# Mutating a nanobody against a Xylariales protein

The target is a putative ethyl tert-butyl ether degradation protein from Xylariales.

Target sequence: MSATPRTTISISYPQGTKFDMDYYLTKHMPLARAKWAQYGLKGCKVVQYGGADGAPYSVQSLLDFDSAEGWTRAVASPEAQDVMADVANFADKRPSMWVGGTVKEESC

Starting nanobody, numbered sequentially along the chain: QVQLVESGGGLVQAGGSLRLSCAASGFKDTISVYHWYRQAPGKEREWVAAIFTDGGYTHYADSVKGRFTISRDNAKNTVYLQMNSLKPEDTAVYYCNVFIFHRDGPFNQYWGQGTQVTVSA

Predicted complex (target, then binder):
């Protein structure tokens, strides 16, 4: 049995988004975890960038899925509506989303 | 500019079949997930089925599994819901929904207007 590729989902909100970070951390991310853990969501990292540095995004989340299949099941699930609909409660712009195979994760 | 147009609803006797269509336009070169939802009078909207266009992965609500089939015609950019062995409890307005993932732009979701399915006893 070959290993299924670990998968990272990048969700990025453009600079200038009116973004409610408290809601995101205390309501939205727990909602996403509750709905998608069954599909292999293992964790997330939330990053906030300064606007003075010219970064194209002000907030970025990296979602860690066990596999590409897990991510596919998550977005094709009934629970996806709940997670995606909640975005309007904390952001006034839609995020960009990228799907990548995780090549290495290392603690130093 | 994104449009979803559902068709194929109507009146049918219990045990019969219908095929719903969801014709999509106004977007290009995307990874998309289509969903069918339904809403019966006085009830909350209920998820029915989904198809992931890039891999053909499908998923169904337990209440329709084995009776309904979701499929896609890539050339026509159209998603179908084949509904067999229909029951009166399948009576609802059926809605098409799509999540669109852009490599270089925002993702979003879109809804169609709905199509009525009525199953007589």
């Amino acid at each position: 049995m070959s290993a299924t590729p670990r998968t990272t989902i990048s969700i990025s909100y453009p600079q200038g988004t009116k973004f409610d970070m408290d809601y995101y951390l205390t309501k939205h991310m727990p909602l996403a975890r509750a709905k998608w853990a069954q599909y292999g969501l293992k964790g997330c990292k939330v990053v906030q960038y300064g606007g003075a540095d010219g970064a194209p995004y002000s907030v970025q989340s990296l979602l860690d899925f066990d596999s590409a299949e897990g991510w596919t099941r998550a977005v094709a699930s009934p629970e996806a509506q709940d997670v995606m609909a909640d975005v309007a409660n904390f952001a006034d712009k839609r995020p960009s989303m990228w799907v990548g195979g995780t090549v290495k994760e290392e603690s130093c | 500019q994104v449009q979803l147009v559902e068709s194929g609803g109507g009146l049918v006797q219990a045990g019969g079949s219908l095929r719903l269509s969801c014709a999509a336009s106004g977007f290009k070169d995307t990874i998309s997930v289509y969903h069918w939802y339904r809403q019966a009078p006085g009830k909350e909207r209920e998820w029915v089925a989904a198809i992931f266009t890039d891999g053909g992965y499908t998923h169904y609500a337990d209440s329709v599994k084995g009776r309904f089939t979701i499929s896609r015609d890539n050339a026509k950019n159209t998603v179908y819901l084949q509904m067999n062995s229909l029951k009166p409890e399948d009576t609802a307005v059926y809605y098409c929904n799509v999540f669109i993932f852009h490599r270089d732009g925002p993702f979003n979701q879109y809804w169609g207007q709905g199509t009525q399915v009525t199953v007589s006893a």

All structures here are computed, and each call on whether a mutation helps, hurts or leaves binding alone is a prediction rather than a measurement.

## The edge of CDR2

The first variant changes D to R at position 54 of the nanobody, in CDR2, where the aspartate has no steady contact with the target. With this mutation, the predicted interaction is undermined, so the starting sequence remains our working design. The variant cannot be placed on the target with confidence. Reversing a charge might disturb the loop or its electrostatic surroundings, but the contacts offer no explanation.

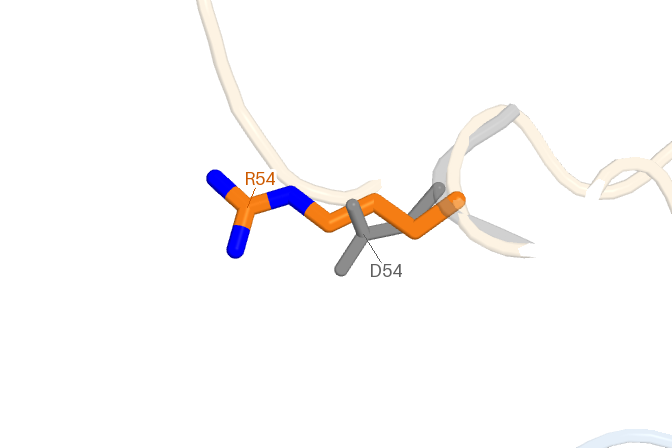
D to R at position 54, laid onto the earlier design's pose, with the old side chain in gray and the new one in orange; target residues, blue in these close-ups, are too distant to be drawn. Each close-up shows one of several predicted models, with close polar atoms joined by dashes; only those that persist from model to model count as bonds in the text.

## CDR3 and its neighboring loops

Next comes F to Y at position 99, a CDR3 residue whose ring rests against target A80 and M84. Predicted affinity is lower than for the working design, and F99 stays. No reliable binding pose emerges. Tyrosine adds only a hydroxyl, but this helical patch of the target is nonpolar, and burying a polar group there without a partner is probably costly.

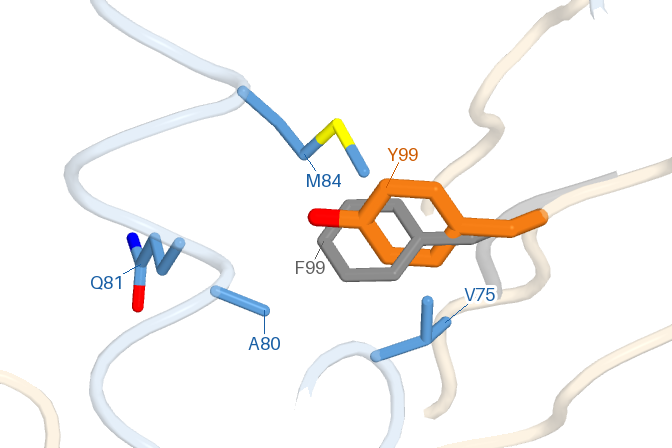
F to Y at position 99, with target V75, A80, Q81 and M84.

Further along CDR3, Q109 just grazes target Q81 and A85. The variant with Q to S at position 109 should bind less tightly than the working design, and it is dropped. Its position on the target is uncertain. One possibility is that serine is too short to reach the helix, so even this light contact may be worth something.

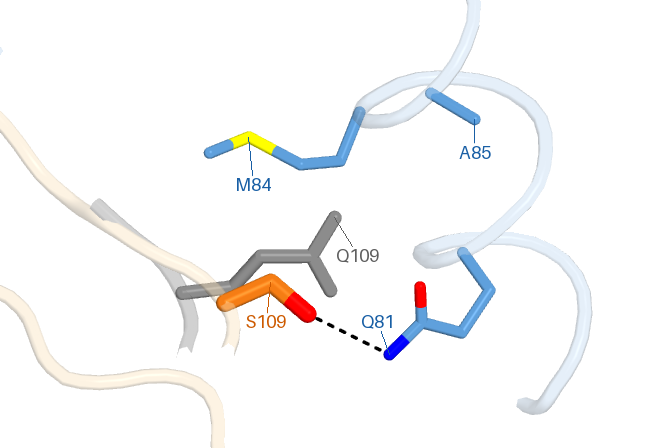
Q to S at position 109, with target Q81, M84 and A85.

The following variant combines P to L at position 106, N to S at position 108 and Q to L at position 109. The nanobody's P106 and N108 both lie against target R94, while Q109 brushes target Q81 and A85. Incorporating the three is predicted to reduce affinity, so the working design is unchanged. There is no trustworthy pose to inspect, and we cannot tell whether one mutation or the combination is responsible.

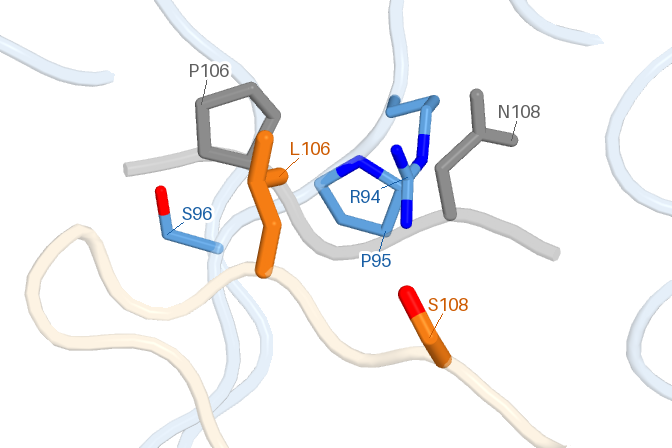
P to L at position 106 and N to S at position 108, with target R94, P95 and S96.

Now each CDR receives a mutation: T to V at position 30, F to V at position 52 and P to L at position 106. T30 has no lasting target contact, F52 lies on target T72 and V75, and P106 meets target R94. The modelled interaction gains a great deal of strength, and this variant becomes the working design.

V30 still makes no steady contact, V52 keeps only target T72, and L106 stays against target R94. Elsewhere, the nanobody's G105 gains a backbone hydrogen bond with target M97, and its framework residue W111 meets target Q81. Nanobody F101 trades target V75 for W71, while nanobody F107 loses its packing against target P95. Removing a proline may let CDR3 settle better along the target strand, but the credit belongs to the three mutations as a set.

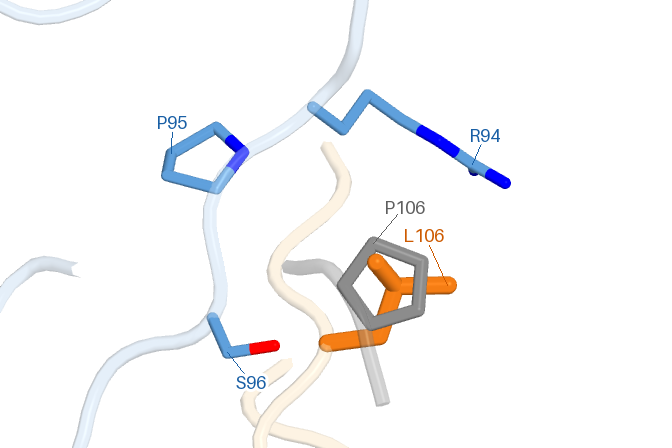
P to L at position 106, with target R94, P95 and S96.

On this new background, we try F to V at position 99, replacing the ring that contacts target A80 and M84. Relative to the working design, the variant is predicted to bind far worse, and it is discarded. No dependable pose is found. Valine is hydrophobic but much smaller, which suggests that this site needs to be filled as well as kept nonpolar.

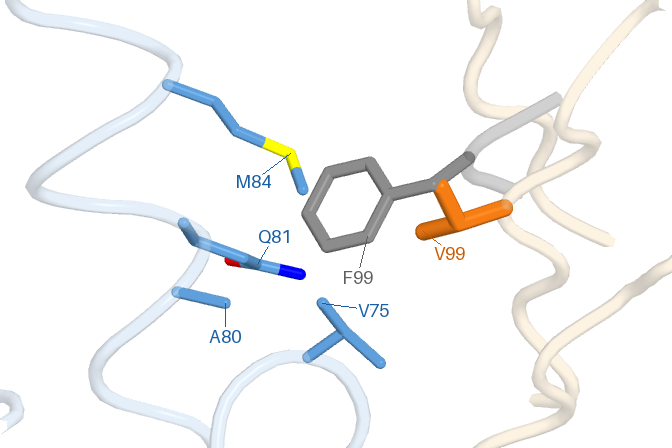
F to V at position 99, with target V75, A80, Q81 and M84.

In the working design, N108 both touches target R94 and hydrogen bonds to it. With N to S at position 108, the computed interaction is reinforced, and the mutation is carried forward. Serine still lies against the arginine, though the hydrogen bond is absent from this model, so the contacts do not explain the gain. A smaller polar residue may simply fit the loop more comfortably. This mutation was also in the rejected triple variant, a reminder that a group's result says little about each member.

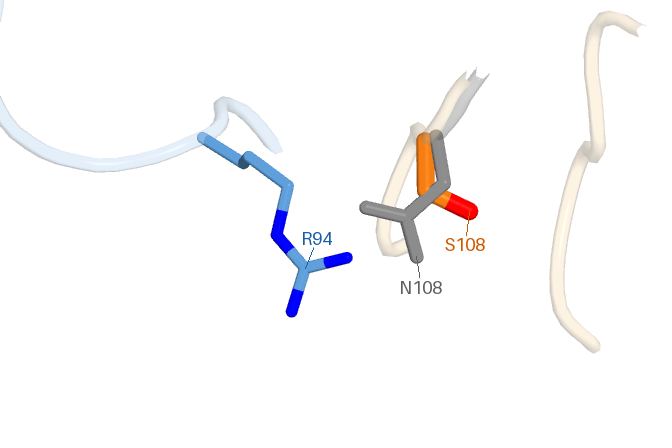
N to S at position 108, with target R94.

## The base of CDR2

The next mutation is A to P at position 50, where the nanobody's alanine sits against target A76. Predicted affinity is much lower than for the working design, so A50 is kept. Proline still touches target A76, but the nanobody's W47 loses target S77 and its F101 loses target W71. Position 50 lies in a beta strand, and proline, with its constrained backbone and missing amide hydrogen, probably distorts the surface that supports those contacts.

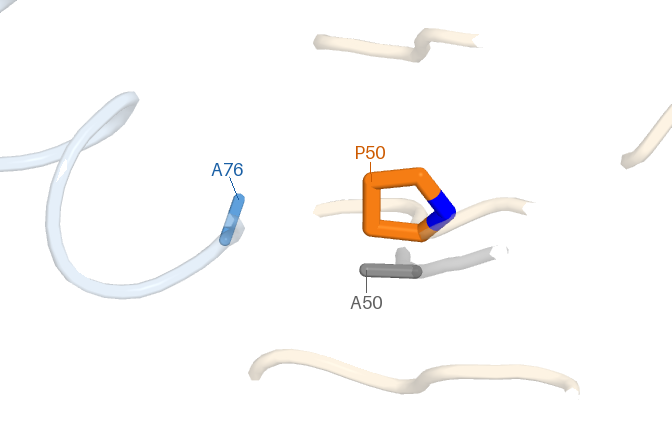
A to P at position 50, with target A76.

## Loops facing the target's helices and strand

Two CDR3 mutations come together here: R to E at position 103 and Q to L at position 109. In the working design, R103 only skims target W98, and Q109 hydrogen bonds to target Q81. This variant should bind the target more tightly, and it becomes the working design.

E103 remains in marginal contact with target W98, while L109 gives up the hydrogen bond and leans on target M84. Leucine against methionine is a good hydrophobic match and may be worth more than an exposed polar contact. The charge reversal at position 103 could also contribute, and this variant cannot separate the two.

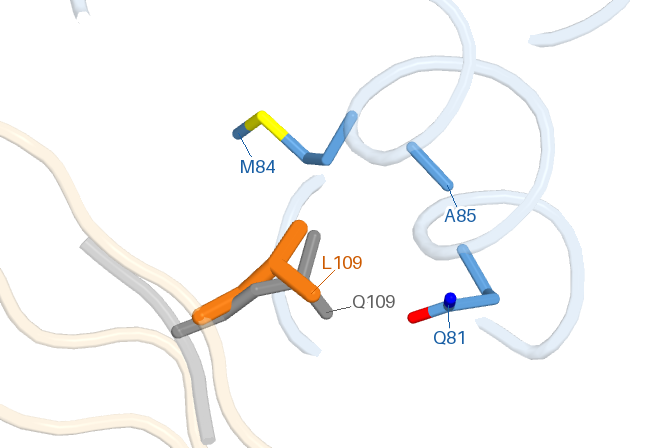
Q to L at position 109, with target Q81, M84 and A85.

Another pair is Y to R at position 57 and L to G at position 106. The CDR2 tyrosine spreads across target T72, R73 and A76, and the CDR3 leucine lies along target R94. Incorporating both is expected to reduce affinity sharply, so neither is kept. The model gives no convincing placement for this variant. Arginine would bring a positive charge close to target R73, while glycine would remove a side chain and loosen CDR3. Either could account for the loss.

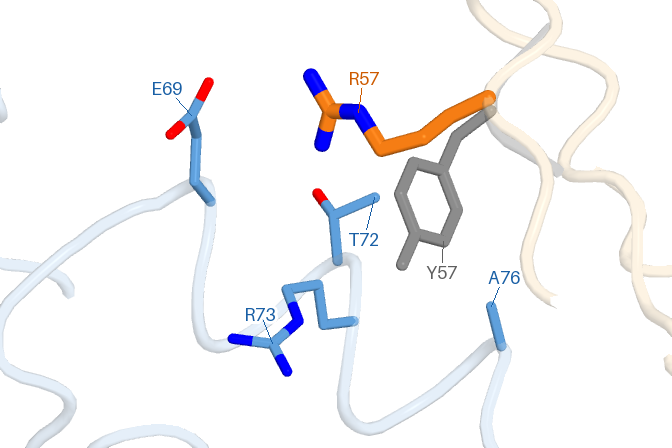
Y to R at position 57, with target E69, T72, R73 and A76.

A single mutation, L to Y at position 106, again replaces the leucine beside target R94. The modelled interaction loses much of the working design's strength, and L106 stays. Yet tyrosine keeps the contact with target R94 and adds a hydrogen bond to it, and nanobody F101 regains target V75. These contacts do not explain the drop. The bulky ring might strain the loop, and an extra hydrogen bond is evidently no guarantee of a better prediction.

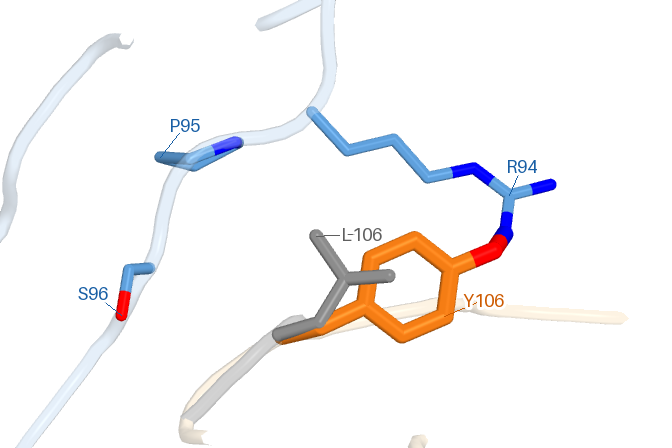
L to Y at position 106, with target R94, P95 and S96.

## The CDR3 loop and its base

This variant carries F to Y at position 99, G to I at position 105 and L to K at position 109. F99 contacts target A80 and M84, G105 forms a backbone hydrogen bond with target M97, and L109 touches target M84. Relative to the working design, it is predicted to bind far worse, and it is set aside.

Its pose is unresolved, and each mutation is a plausible cause. Tyrosine at 99 was already unfavorable alone, isoleucine may not allow the backbone shape that glycine adopts, and lysine brings a charge to a hydrophobic contact.

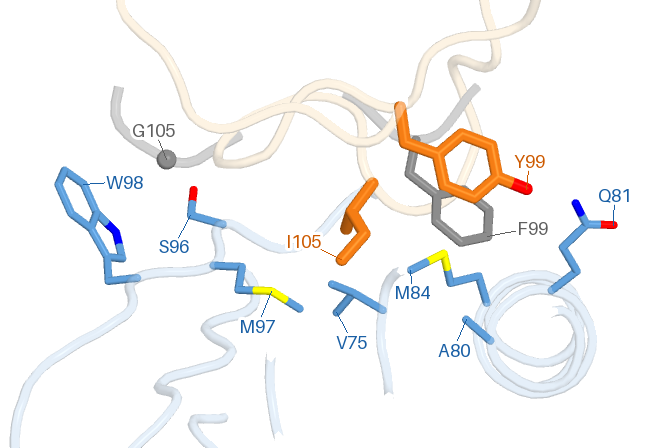
F to Y at position 99 and G to I at position 105, with target V75, A80, Q81, M84, S96, M97 and W98.

At the start of CDR3, we pair N to Q at position 97 with F to R at position 99. The nanobody's N97 makes only glancing contact with target Q81, and its F99 rests on target A80 and M84. With these mutations, the predicted interaction is severely undermined, and the working design stands. No credible pose is obtained. A charged arginine on the nonpolar patch is the likelier culprit, given the other results at position 99, though the longer glutamine may play a part.

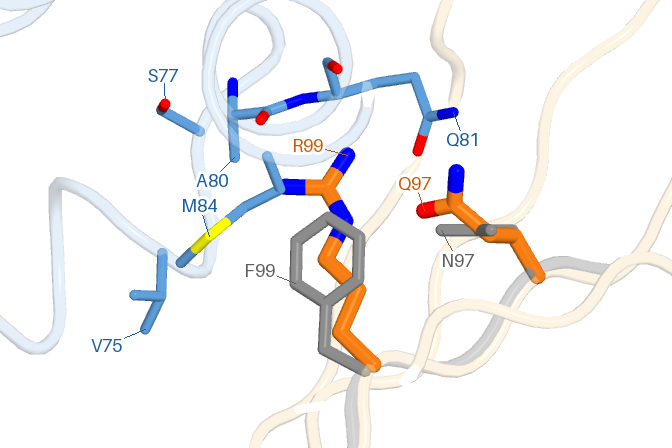
N to Q at position 97 and F to R at position 99, laid onto the earlier design's pose, with target V75, S77, A80, Q81 and M84.

Then comes H to D at position 102, a CDR3 residue with no consistent target contact. Predicted affinity is higher than for the working design, so the aspartate is adopted. It makes no steady contact either, but its neighbors shift: nanobody F101 leaves target W71 and gains M84, and nanobody F107 recovers its packing against target P95. The benefit therefore looks indirect, perhaps through a better loop shape or a longer-range attraction to target R94.

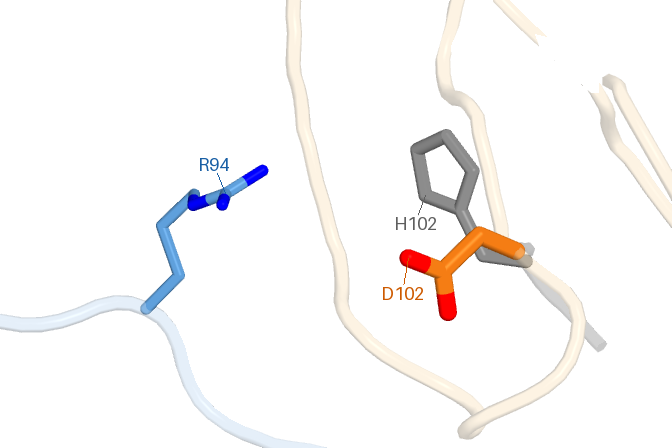
H to D at position 102, with target R94.

## The outskirts of CDR1 and CDR2

In CDR1, K28 has no steady contact with the target. The variant with K to E at position 28 should bind about as well as the working design, which is left as it is. Glutamate does not engage the target either. This position probably faces solvent, and added negative charge does not seem to help everywhere on the nanobody.

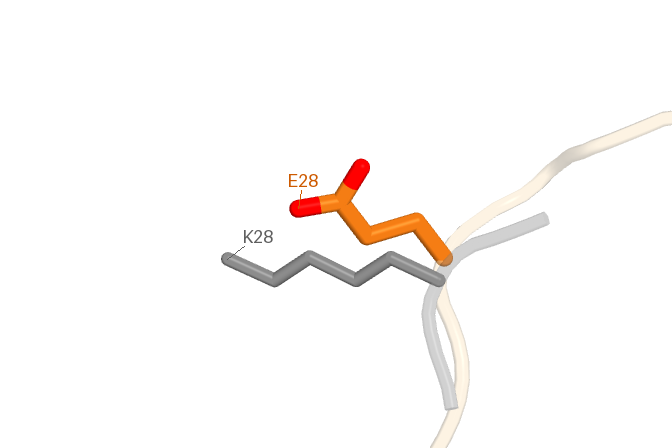
K to E at position 28, with no target residue near enough to be drawn.

The same K to E at position 28 is now joined by T to V at position 53, in CDR2. Neither original residue holds a contact with the target. Incorporating the pair is predicted to leave affinity essentially unaltered, and it is not carried forward. The new side chains also stay clear of the target, and swapping threonine for the similarly shaped valine probably disturbs little.

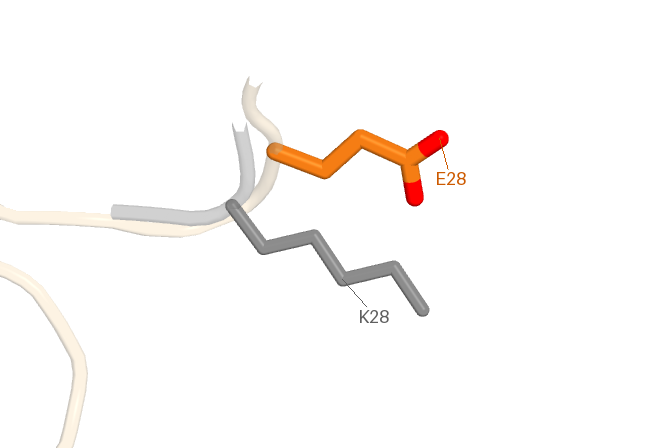
K to E at position 28, in the variant that also changes position 53, with no target residue close enough to show.

## The patch around target A80 and M84

Here the mutation is F to W at position 99, replacing the phenyl ring on target A80 and M84. The computed interaction is far weaker than that of the working design, so phenylalanine stays. Tryptophan keeps both contacts and also reaches target V75. However, the nanobody's N97 loses a hydrogen bond to target Q81, its F101 loses target M84, and its F107 loses packing against target P95. The larger ring seems to win its extra contact by displacing its neighbors.

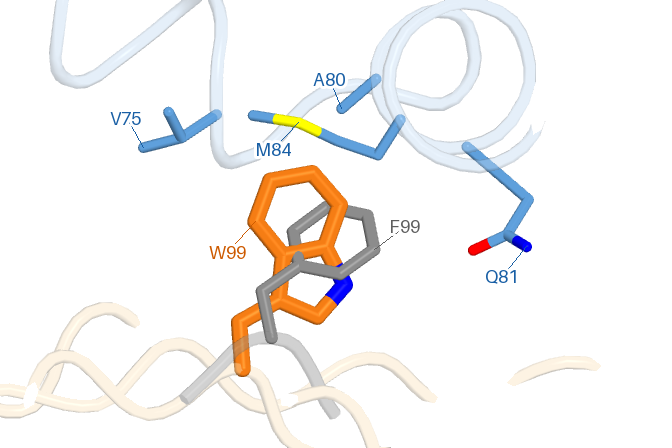
F to W at position 99, with target V75, A80, Q81 and M84.

## What this target wants from a binder

The best design overall is the one that gained H to D at position 102. It also carries V30, V52, E103, L106, S108 and L109. It is predicted to bind far better than the starting nanobody, with a confidently modelled interface.

Final sequence: QVQLVESGGGLVQAGGSLRLSCAASGFKDVISVYHWYRQAPGKEREWVAAIVTDGGYTHYADSVKGRFTISRDNAKNTVYLQMNSLKPEDTAVYYCNVFIFDEDGLFSLYWGQGTQVTVSA

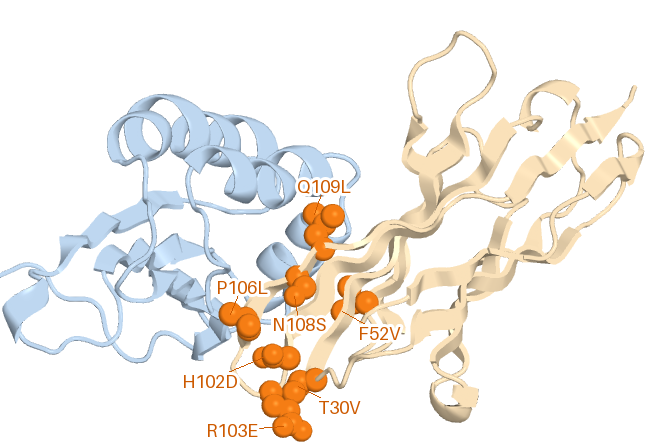
The final complex, with the target in pale blue, the nanobody in pale orange and the side chains that differ from the start as orange spheres.

The predictions favor a close, largely hydrophobic fit around target M84. Nanobody F99 covers target A80 and M84, joined on the methionine by F101, F107 and L109. Phenylalanine is the clear preference at position 99, where smaller, larger and more polar replacements all fare worse. At the rim, nanobody N97 hydrogen bonds to target Q81, and nanobody W111 rests against the same residue.

Along target R94 to M97, the favored design pairs backbones: nanobody G105 with target M97, and nanobody F107 with target P95. Beside target R94, the predictions prefer leucine to tyrosine at position 106, and serine to asparagine at position 108, where serine hydrogen bonds to the arginine in the final model. Aspartate is favored at position 102, while glutamate at 103 is supported only together with L109.

Target A76 anchors the other side, surrounded by the nanobody's V33, H35, A50 and Y57. H35 also hydrogen bonds to the backbone of target V75, and nanobody W47 covers target S77 and P78. Here the predictions favor keeping a small alanine at position 50 and, less certainly, the tyrosine at 57. They argue against proline at 50, arginine at 54, and any added bulk or hydrogen bond that comes at the expense of the close fit of CDR3.